Student: The target is a DUF1840 domain-containing protein from Pseudomonadota: MLYTFKSSSSADVLMLGDAAKNLIAIMGKDPTGTQGIVTVEQLPDAITRLRTAIDEDRARQAELERQRSEKDDIADREAGRTGMAAPVGLAQRAWPLLDMLETAHKDAVPVVWGV

The starting design is a 74-residue minibinder: SDLEDIFSFLSEEELQQIAYIVKNDNILTLYLSDDVDADKVIKVLKKAFKENGFSPERVRVTKINDSILEIEVR

This is the structural model for those sequences.
């Protein structure tokens, strides 16, 4: 199922339900509902939460790569990945929503979904 | 909307190949997940369009690069 994030300052962003629910929860919103809103007053907190999650994910990936060993390389190849267990999609999937939130904040408009 | 309905015909596995979609009017830009074969996704999309009554004259799929597809609905 696709979720559609909307803001008057940006083009719509559509995302798969599981990924969208994860990002909604990160923003401090209820992922179990079909619709929701980040109000103008809530935008700074939502932006901070999402940036923090992205930065923490990037830091974890960098730390894992630094701690990687030859045995870990072999295991990664067997699993078909070099950055094993990397949530490679968090930053990729979160970036368009972060951009929407930041633009909405600059323009003082909310971000909504499921409407 | 009608554009979003196109994706209702894809399986969960097929949808996982798309990281997110940016919609602007009649144009959808599909940002593909990592390690996804763009040409296979195009084939899947065209098959879904045909099987669900979307005329090939009305729906154009363009490969922008190996990670980005564009769907235009005329």
């Amino acid at each position: 199922m696709l979720y559609t994030f909307k803001s008057s300052s940006s083009a719509d962003v559509l995302m798969l339900g599981d990924a969208a629910k994860n990002l909604i929860a990160i923003m401090g919103k209820d992922p179990t509902g079909t619709q929701g809103i980040v109000t103008v007053e809530q935008l700074p907190d939502a932006i901070t939460r999402l940036r923090t999650a992205i930065d923490e994910d990037r830091a974890r990936q960098a730390e894992l790569e630094r701690q990687r060993s030859e045995k870990d390389d072999i295991a990664d190849r067997e699993a078909g990945r070099t950055g094993m267990a990397a949530p490679v999609g968090l930053a990729q999937r979160a970036w368009p929503l972060l951009d929407m939130l930041e633009t909405a904040h600059k323009d003082a408009v909310p971000v909504v979904w499921g409407v | 909307s009608d554009l979003e309905d196109i994706f209702s015909f894809l399986s969960e596995e097929e949808l996982q190949q798309i990281a997110y979609i940016v919609k602007n009017d009649n144009i959808l830009t599909l940002y593909l997940s990592d390690d996804v074969d763009a040409d296979k996704v195009i084939k899947v999309l065209k098959k879904a369009f045909k099987e669900n009554g979307f005329s090939p004259e009305r729906v154009r799929v363009t490969k922008i690069n190996d990670s980005i597809l564009e769907i235009e609905v005329r």

How does it sit?

Tutor: The structures are computed, and each outcome reflects how a prediction model rates the interface, with nothing measured. The binder's first strand pairs with a target strand, through backbone hydrogen bonds from I21 to target L14 and from K23 to target D12. Binder A19 rests against target Q92, and Y20 against target M15 and P96.

From the binder's helices, E4 hydrogen-bonds to target T4, F7 meets target L2, and L15 and Q16 cover target L16. Binder residues 32 to 34 reach target Q92, R93 and V88.

Student: What do E14D, A19L and D34P do in trial 1?

Tutor: They are predicted to strengthen binding, and all are kept. Position 19 shifts from target Q92 to V88, a plausible hydrophobic partner for leucine. The loop proline touches target V88 as the aspartate did, while helical position 14 has no stable contact either way. No single mutation can take the credit.

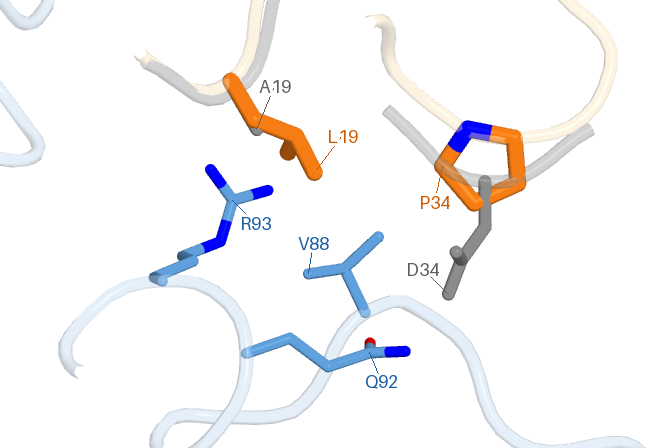
A19L and D34P near target V88, Q92 and R93, with old side chains gray, new ones orange and target residues blue. Each close-up shows one of several predicted models, with close polar atoms joined by dashes; the description keeps to bonds found in a majority of the models.

Student: And E12Y with Y20L in trial 2?

Tutor: That comes out far behind in the prediction. Binder position 12, in the second helix, trades a hydrogen bond to the target M1 backbone for one to target D18. Leucine at 20 keeps target P96 but exchanges M15 for R93, and may cover this patch less well than a ring.

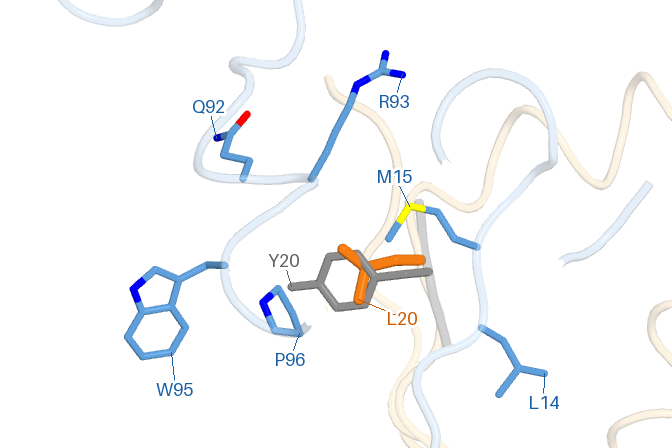
Y20L beside target M15, R93 and P96.

Student: Trial 3 combines I18W and V22N. What happens?

Tutor: It is far inferior by the score. Binder I18, in a loop, has no lasting contact, and V22 only grazes target A11 and D12. The variant cannot be placed reliably, so the contacts leave the loss unexplained.

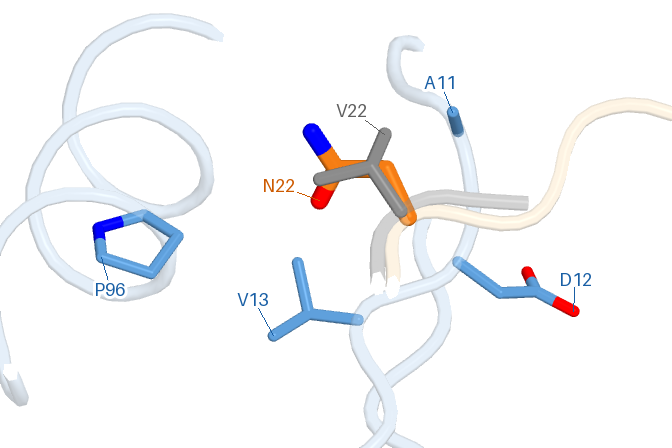
V22N near target A11, D12 and V13.

Student: What about E4F and F7W in trial 4?

Tutor: Predicted binding is about level, so neither is kept. In the first helix, position 4 sheds a negative charge near target D12 but finds no new partner. Tryptophan at 7 keeps target L2 and adds L14, with no net benefit for the pair.

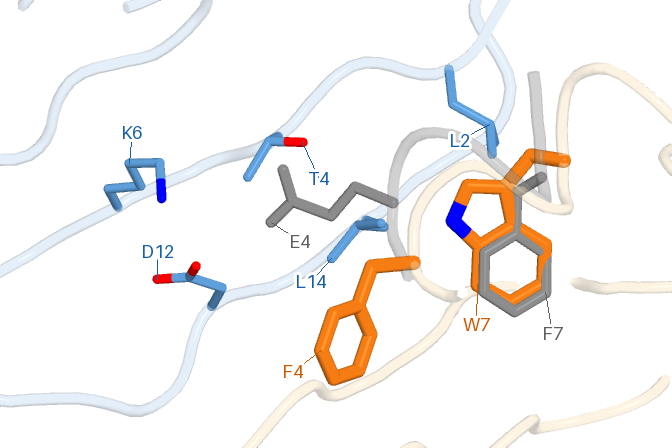
F7W and E4F near target L2, D12 and L14.

Student: How does trial 5 fare, with I18W, Y20I and N24Y?

Tutor: It falls far behind in the prediction. It removes the ring that lies against target M15 and P96, and adds bulk at two binder positions with little contact. Its placement is uncertain, as is the cause.

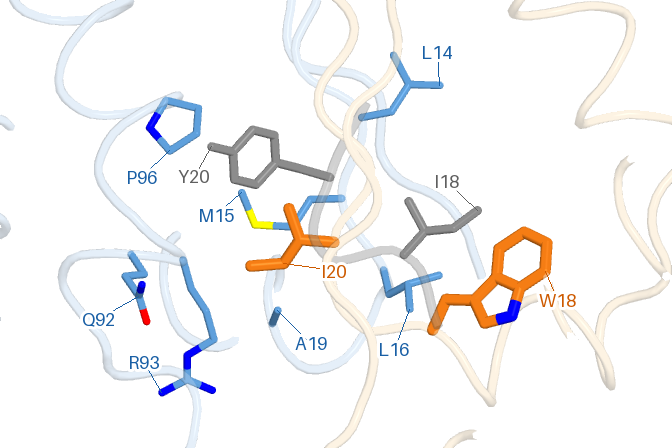
Y20I and I18W near target M15, R93 and P96.

Student: And Q16I, L19I and Y20L in trial 6?

Tutor: They are predicted to weaken binding greatly. The original residues touch target L16, V88 and the M15 and P96 patch, respectively. No dependable pose emerges, though all the replacements are hydrophobic, which suggests that shape matters too.

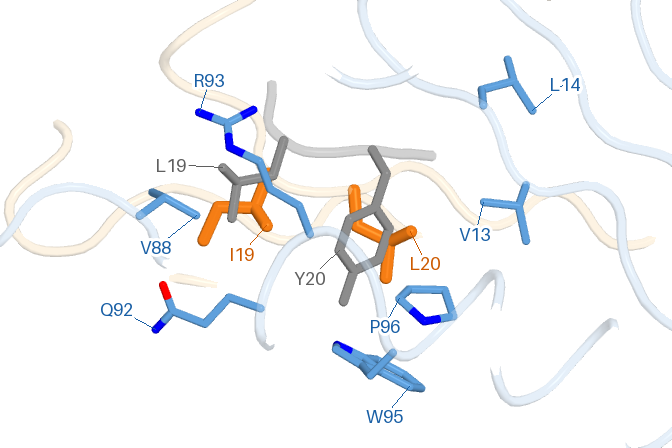
Y20L and L19I near target V88, Q92 and P96.

Student: What comes of L15F, L19E and I21K in trial 7?

Tutor: The variant is much inferior by the score. It enlarges the side chain against target L16 and puts charges where the binder meets target V88 and L14. Burying charge is costly, but without a trustworthy pose that explanation is an inference.

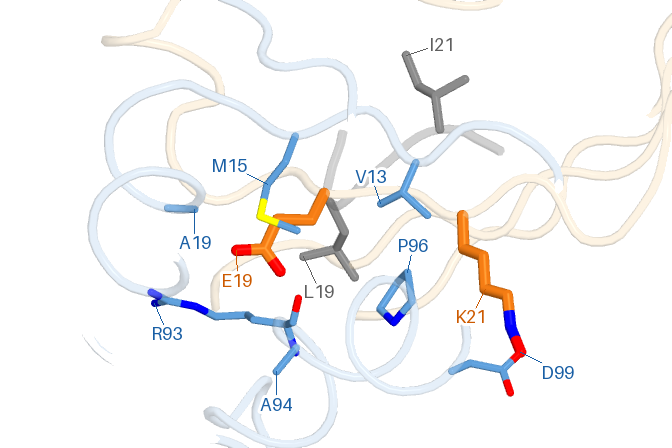
L19E and I21K near target V13, M15 and R93.

Student: Trial 8 has Y20I, I21D and V22K. Where does it land?

Tutor: Far behind the best design so far in the prediction. The ring against target P96 goes, and the stretch pairing with target L14 gains charges. Aspartate also suits strands poorly, which may contribute, though the new arrangement is unresolved.

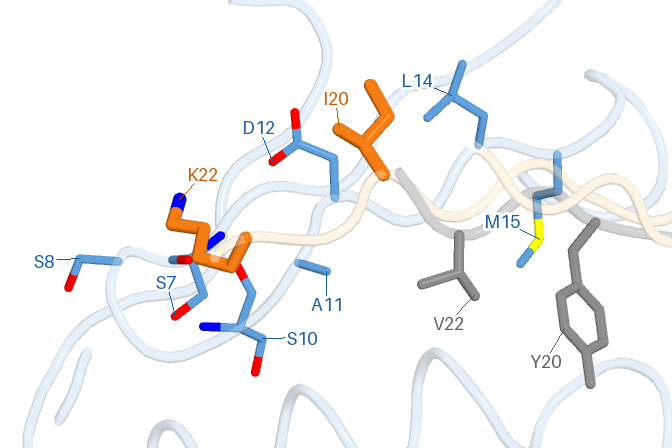
Y20I and V22K, laid onto the earlier design's pose, near target D12, L14 and M15.

Student: What do E12R, V22I and K23R do in trial 9?

Tutor: They come out ahead in the prediction and carry forward. Binder R12 replaces the hydrogen bond to target M1 with a salt bridge to target D18. Isoleucine at 22 keeps valine's strand-friendly branching and reaches target V13. Binder R23 retains the backbone bond to target D12 and now also lies against it. Any of these could help.

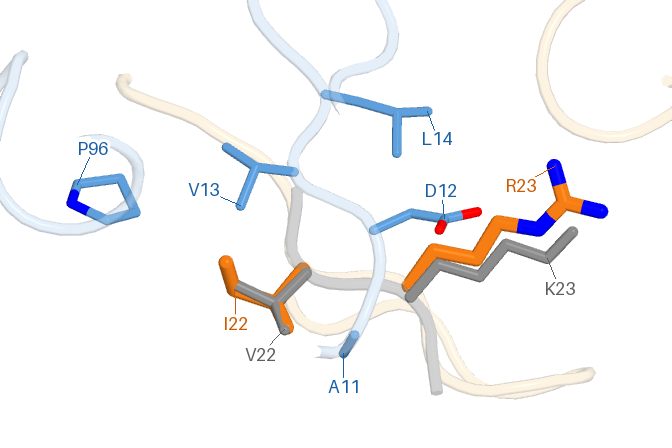
K23R and V22I beside target D12 and V13.

Student: And trial 10, with E4L, I22M and D35F?

Tutor: Predicted binding weakens sharply. Leucine cannot make binder E4's hydrogen bond to target T4, flexible methionine replaces the branched residue on target V13, and a ring replaces the loop aspartate on target A85. The pose is too uncertain to tell which matters.

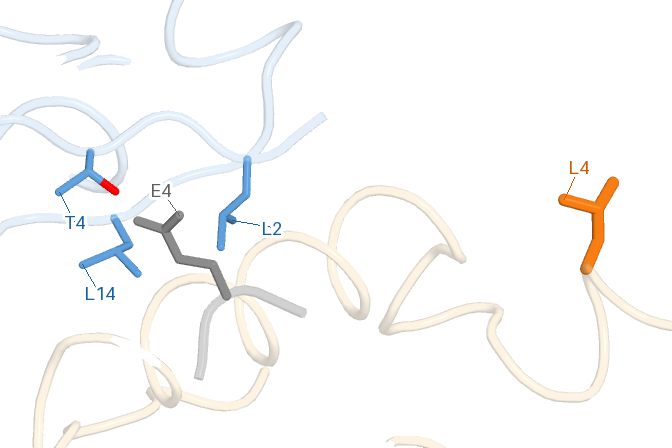
E4L, laid onto the earlier design's pose, near target L2, T4 and L14.

Student: What about L28F and F54L in trial 11?

Tutor: The pair is superior by the score and is kept. Position 28, in the binder's second strand, goes from no stable contact to brushing target L14, while loop position 54 has none before or after. So light a touch hardly explains the gain.

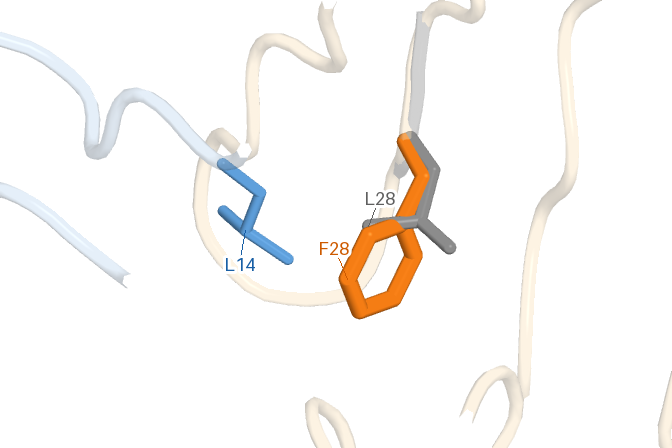
L28F near target L14.

Student: How do F7I, L19Y and Y20A fare in trial 12?

Tutor: They come out far behind in the prediction. Position 7 still meets target L2, and 19 keeps target V88 while trading R93 for Q92. Alanine at 20 only skims target L14 and P96, so losing the ring's packing is a plausible cause.

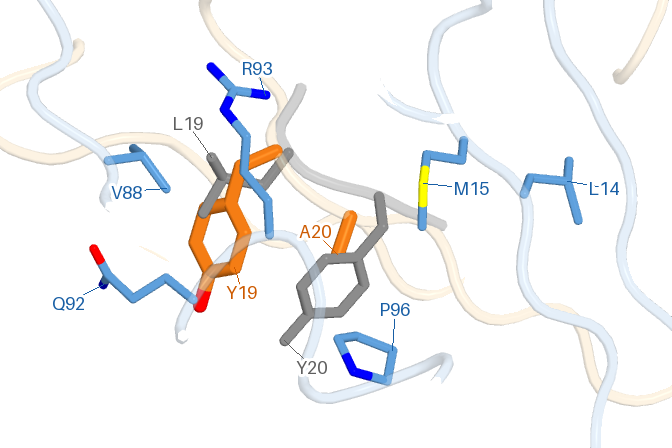
L19Y and Y20A near target V88, Q92 and P96.

Student: And E4Q, I18W and L19A in trial 13?

Tutor: They are predicted to weaken binding greatly. Glutamine cannot keep the salt bridge that binder E4 now makes with target K6, alanine offers less surface to target V88 and R93, and tryptophan adds bulk near that arginine. These remain possibilities, since the variant has no reliable placement.

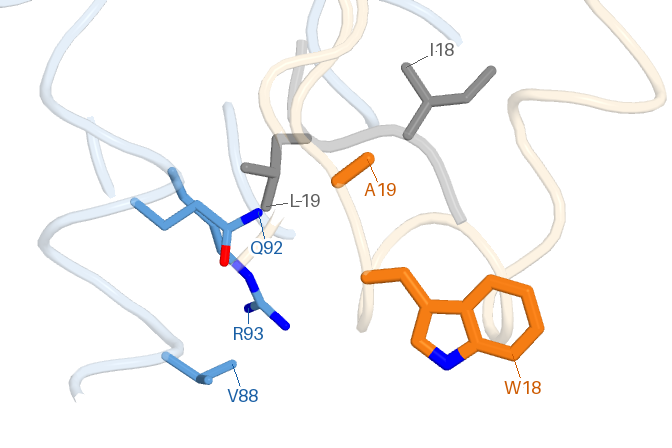
L19A and I18W near target V88, Q92 and R93.

Student: Trial 14 pairs I21V with N24A. What follows?

Tutor: It is inferior by the score. Position 21 keeps its backbone bond to target L14, and 24 gains a faint touch on target A11. The contacts don't account for the decline.

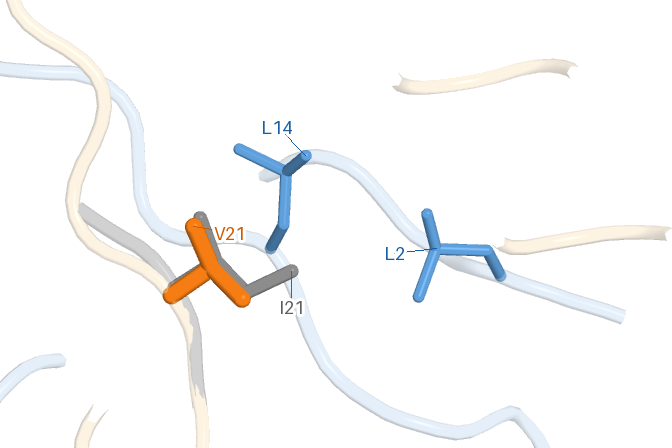
I21V near target L2 and L14.

Student: What do R12N, Y20W and R23E do in trial 15?

Tutor: They come out behind in the prediction. Tryptophan spreads beyond target P96 to Q92, R93 and W95. However, the salt bridge to target D18 disappears, and binder E23, though still backbone-bonded, brings negative charge beside target D12. The charge changes may be responsible, leaving tryptophan's own effect unknown.

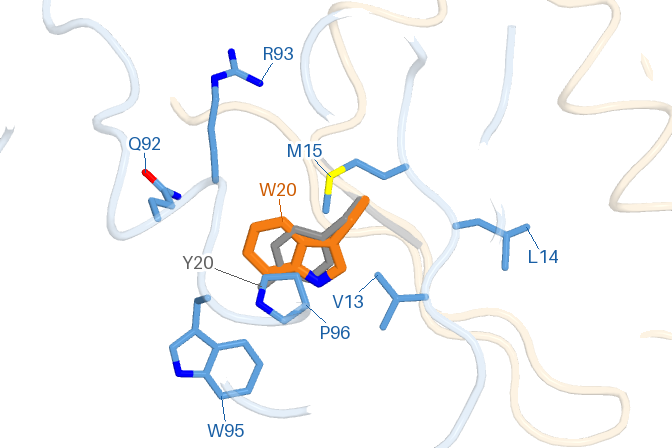
Y20W near target Q92, R93, W95 and P96.

Student: And S33K with E57K in trial 16?

Tutor: These loop mutations are predicted to strengthen binding, and both stay. Position 33 gains only a glancing contact with target V88, and 57 has no stable partner either way. The binder becomes more positive, but the contacts offer no clear explanation.

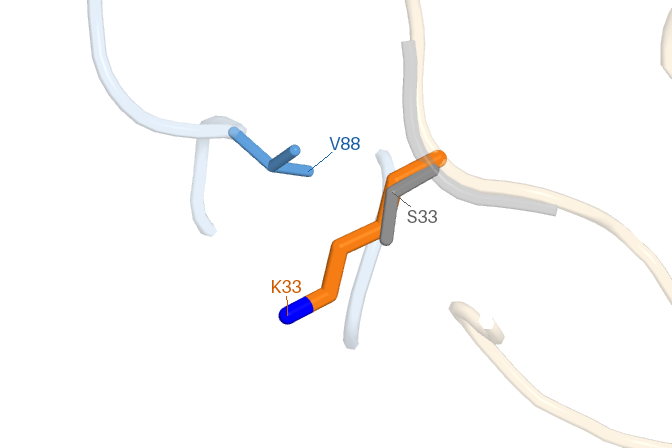
S33K near target V88.

Student: How about E4Y, F7I and L19Y in trial 17?

Tutor: That variant is far inferior by the score. Position 4 loses its hydrogen bond to target T4 and its packing against target L14. Isoleucine at 7 keeps target L2, and tyrosine at 19 keeps target V88 and R93 but loses Q92. A new salt bridge from binder R23 to target D12 evidently doesn't compensate.

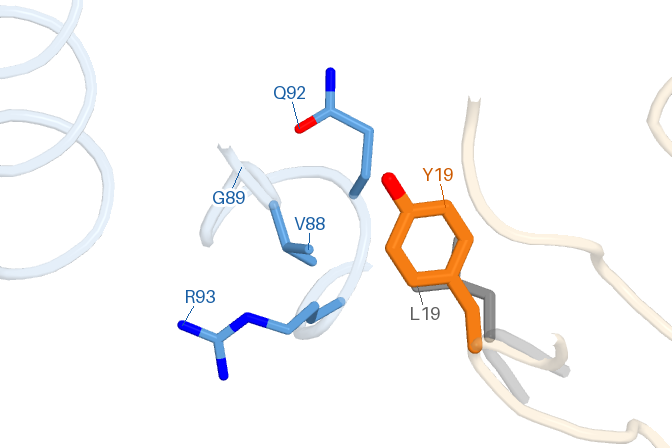
L19Y near target V88, Q92 and R93.

Student: What happens with I21V, I22Q and K33S in trial 18?

Tutor: They fall far behind the best design so far in the prediction. Contacts at binder positions 21 and 33 are unchanged, but glutamine at 22 gives up target V13 and only grazes D12, while binder E4 loses its packing against target T4. The missing hydrophobic contact at 22 probably contributes.

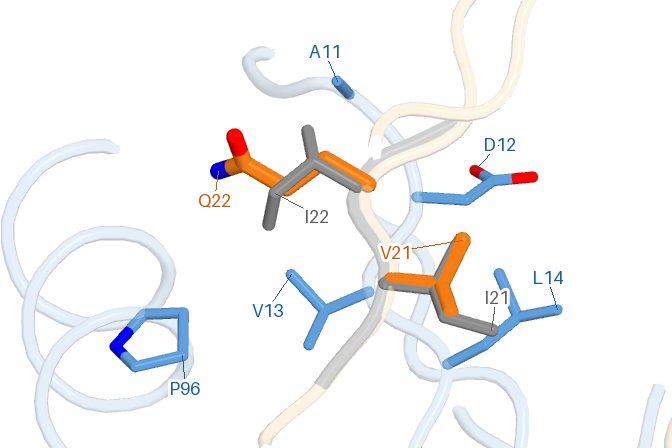
I21V and I22Q near target D12, V13 and L14.

Student: Which design is best overall?

Tutor: The one from trial 16, far ahead of the start in the prediction. It carries E12R, E14D, A19L, V22I, K23R, L28F, S33K, D34P, F54L and E57K, and its interface is modelled with confidence.

Its sequence is: SDLEDIFSFLSREDLQQILYIIRNDNIFTLYLKPDVDADKVIKVLKKAFKENGLSPKRVRVTKINDSILEIEVR

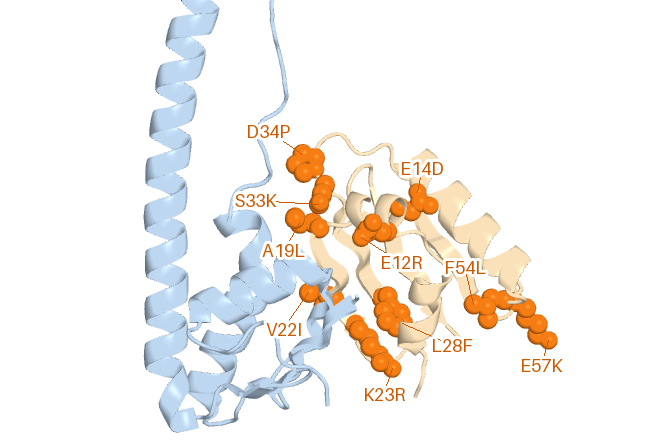
The final complex, with the target pale blue, the binder pale orange and side chains that differ from the start as orange spheres.

Student: What does this target want from a binder?

Tutor: The predictions favor a binder strand whose backbone at 21 and 23 pairs with target L14 and D12. Along it, they favor leucine at 19 against target V88, Q92 and R93, tyrosine at 20 on target P96, isoleucine at 21, and a branched hydrophobic residue at 22, preferably isoleucine, on target V13. Around that strand, binder F7, L15 and P34 supply nonpolar surface for target L2, L16 and V88, respectively. Binder E4 hydrogen-bonds to target T4, though one variant replaces it without net loss. Arginines at binder positions 12 and 23 accompany a gain, but the salt bridge to target D18 is not among the final contacts.

The predictions disfavor small or aliphatic residues at 20, charges at 19, 21 or 22, polar residues at 22, and replacing the leucine at 19. Because the mutations always come in groups, each of these preferences is an inference.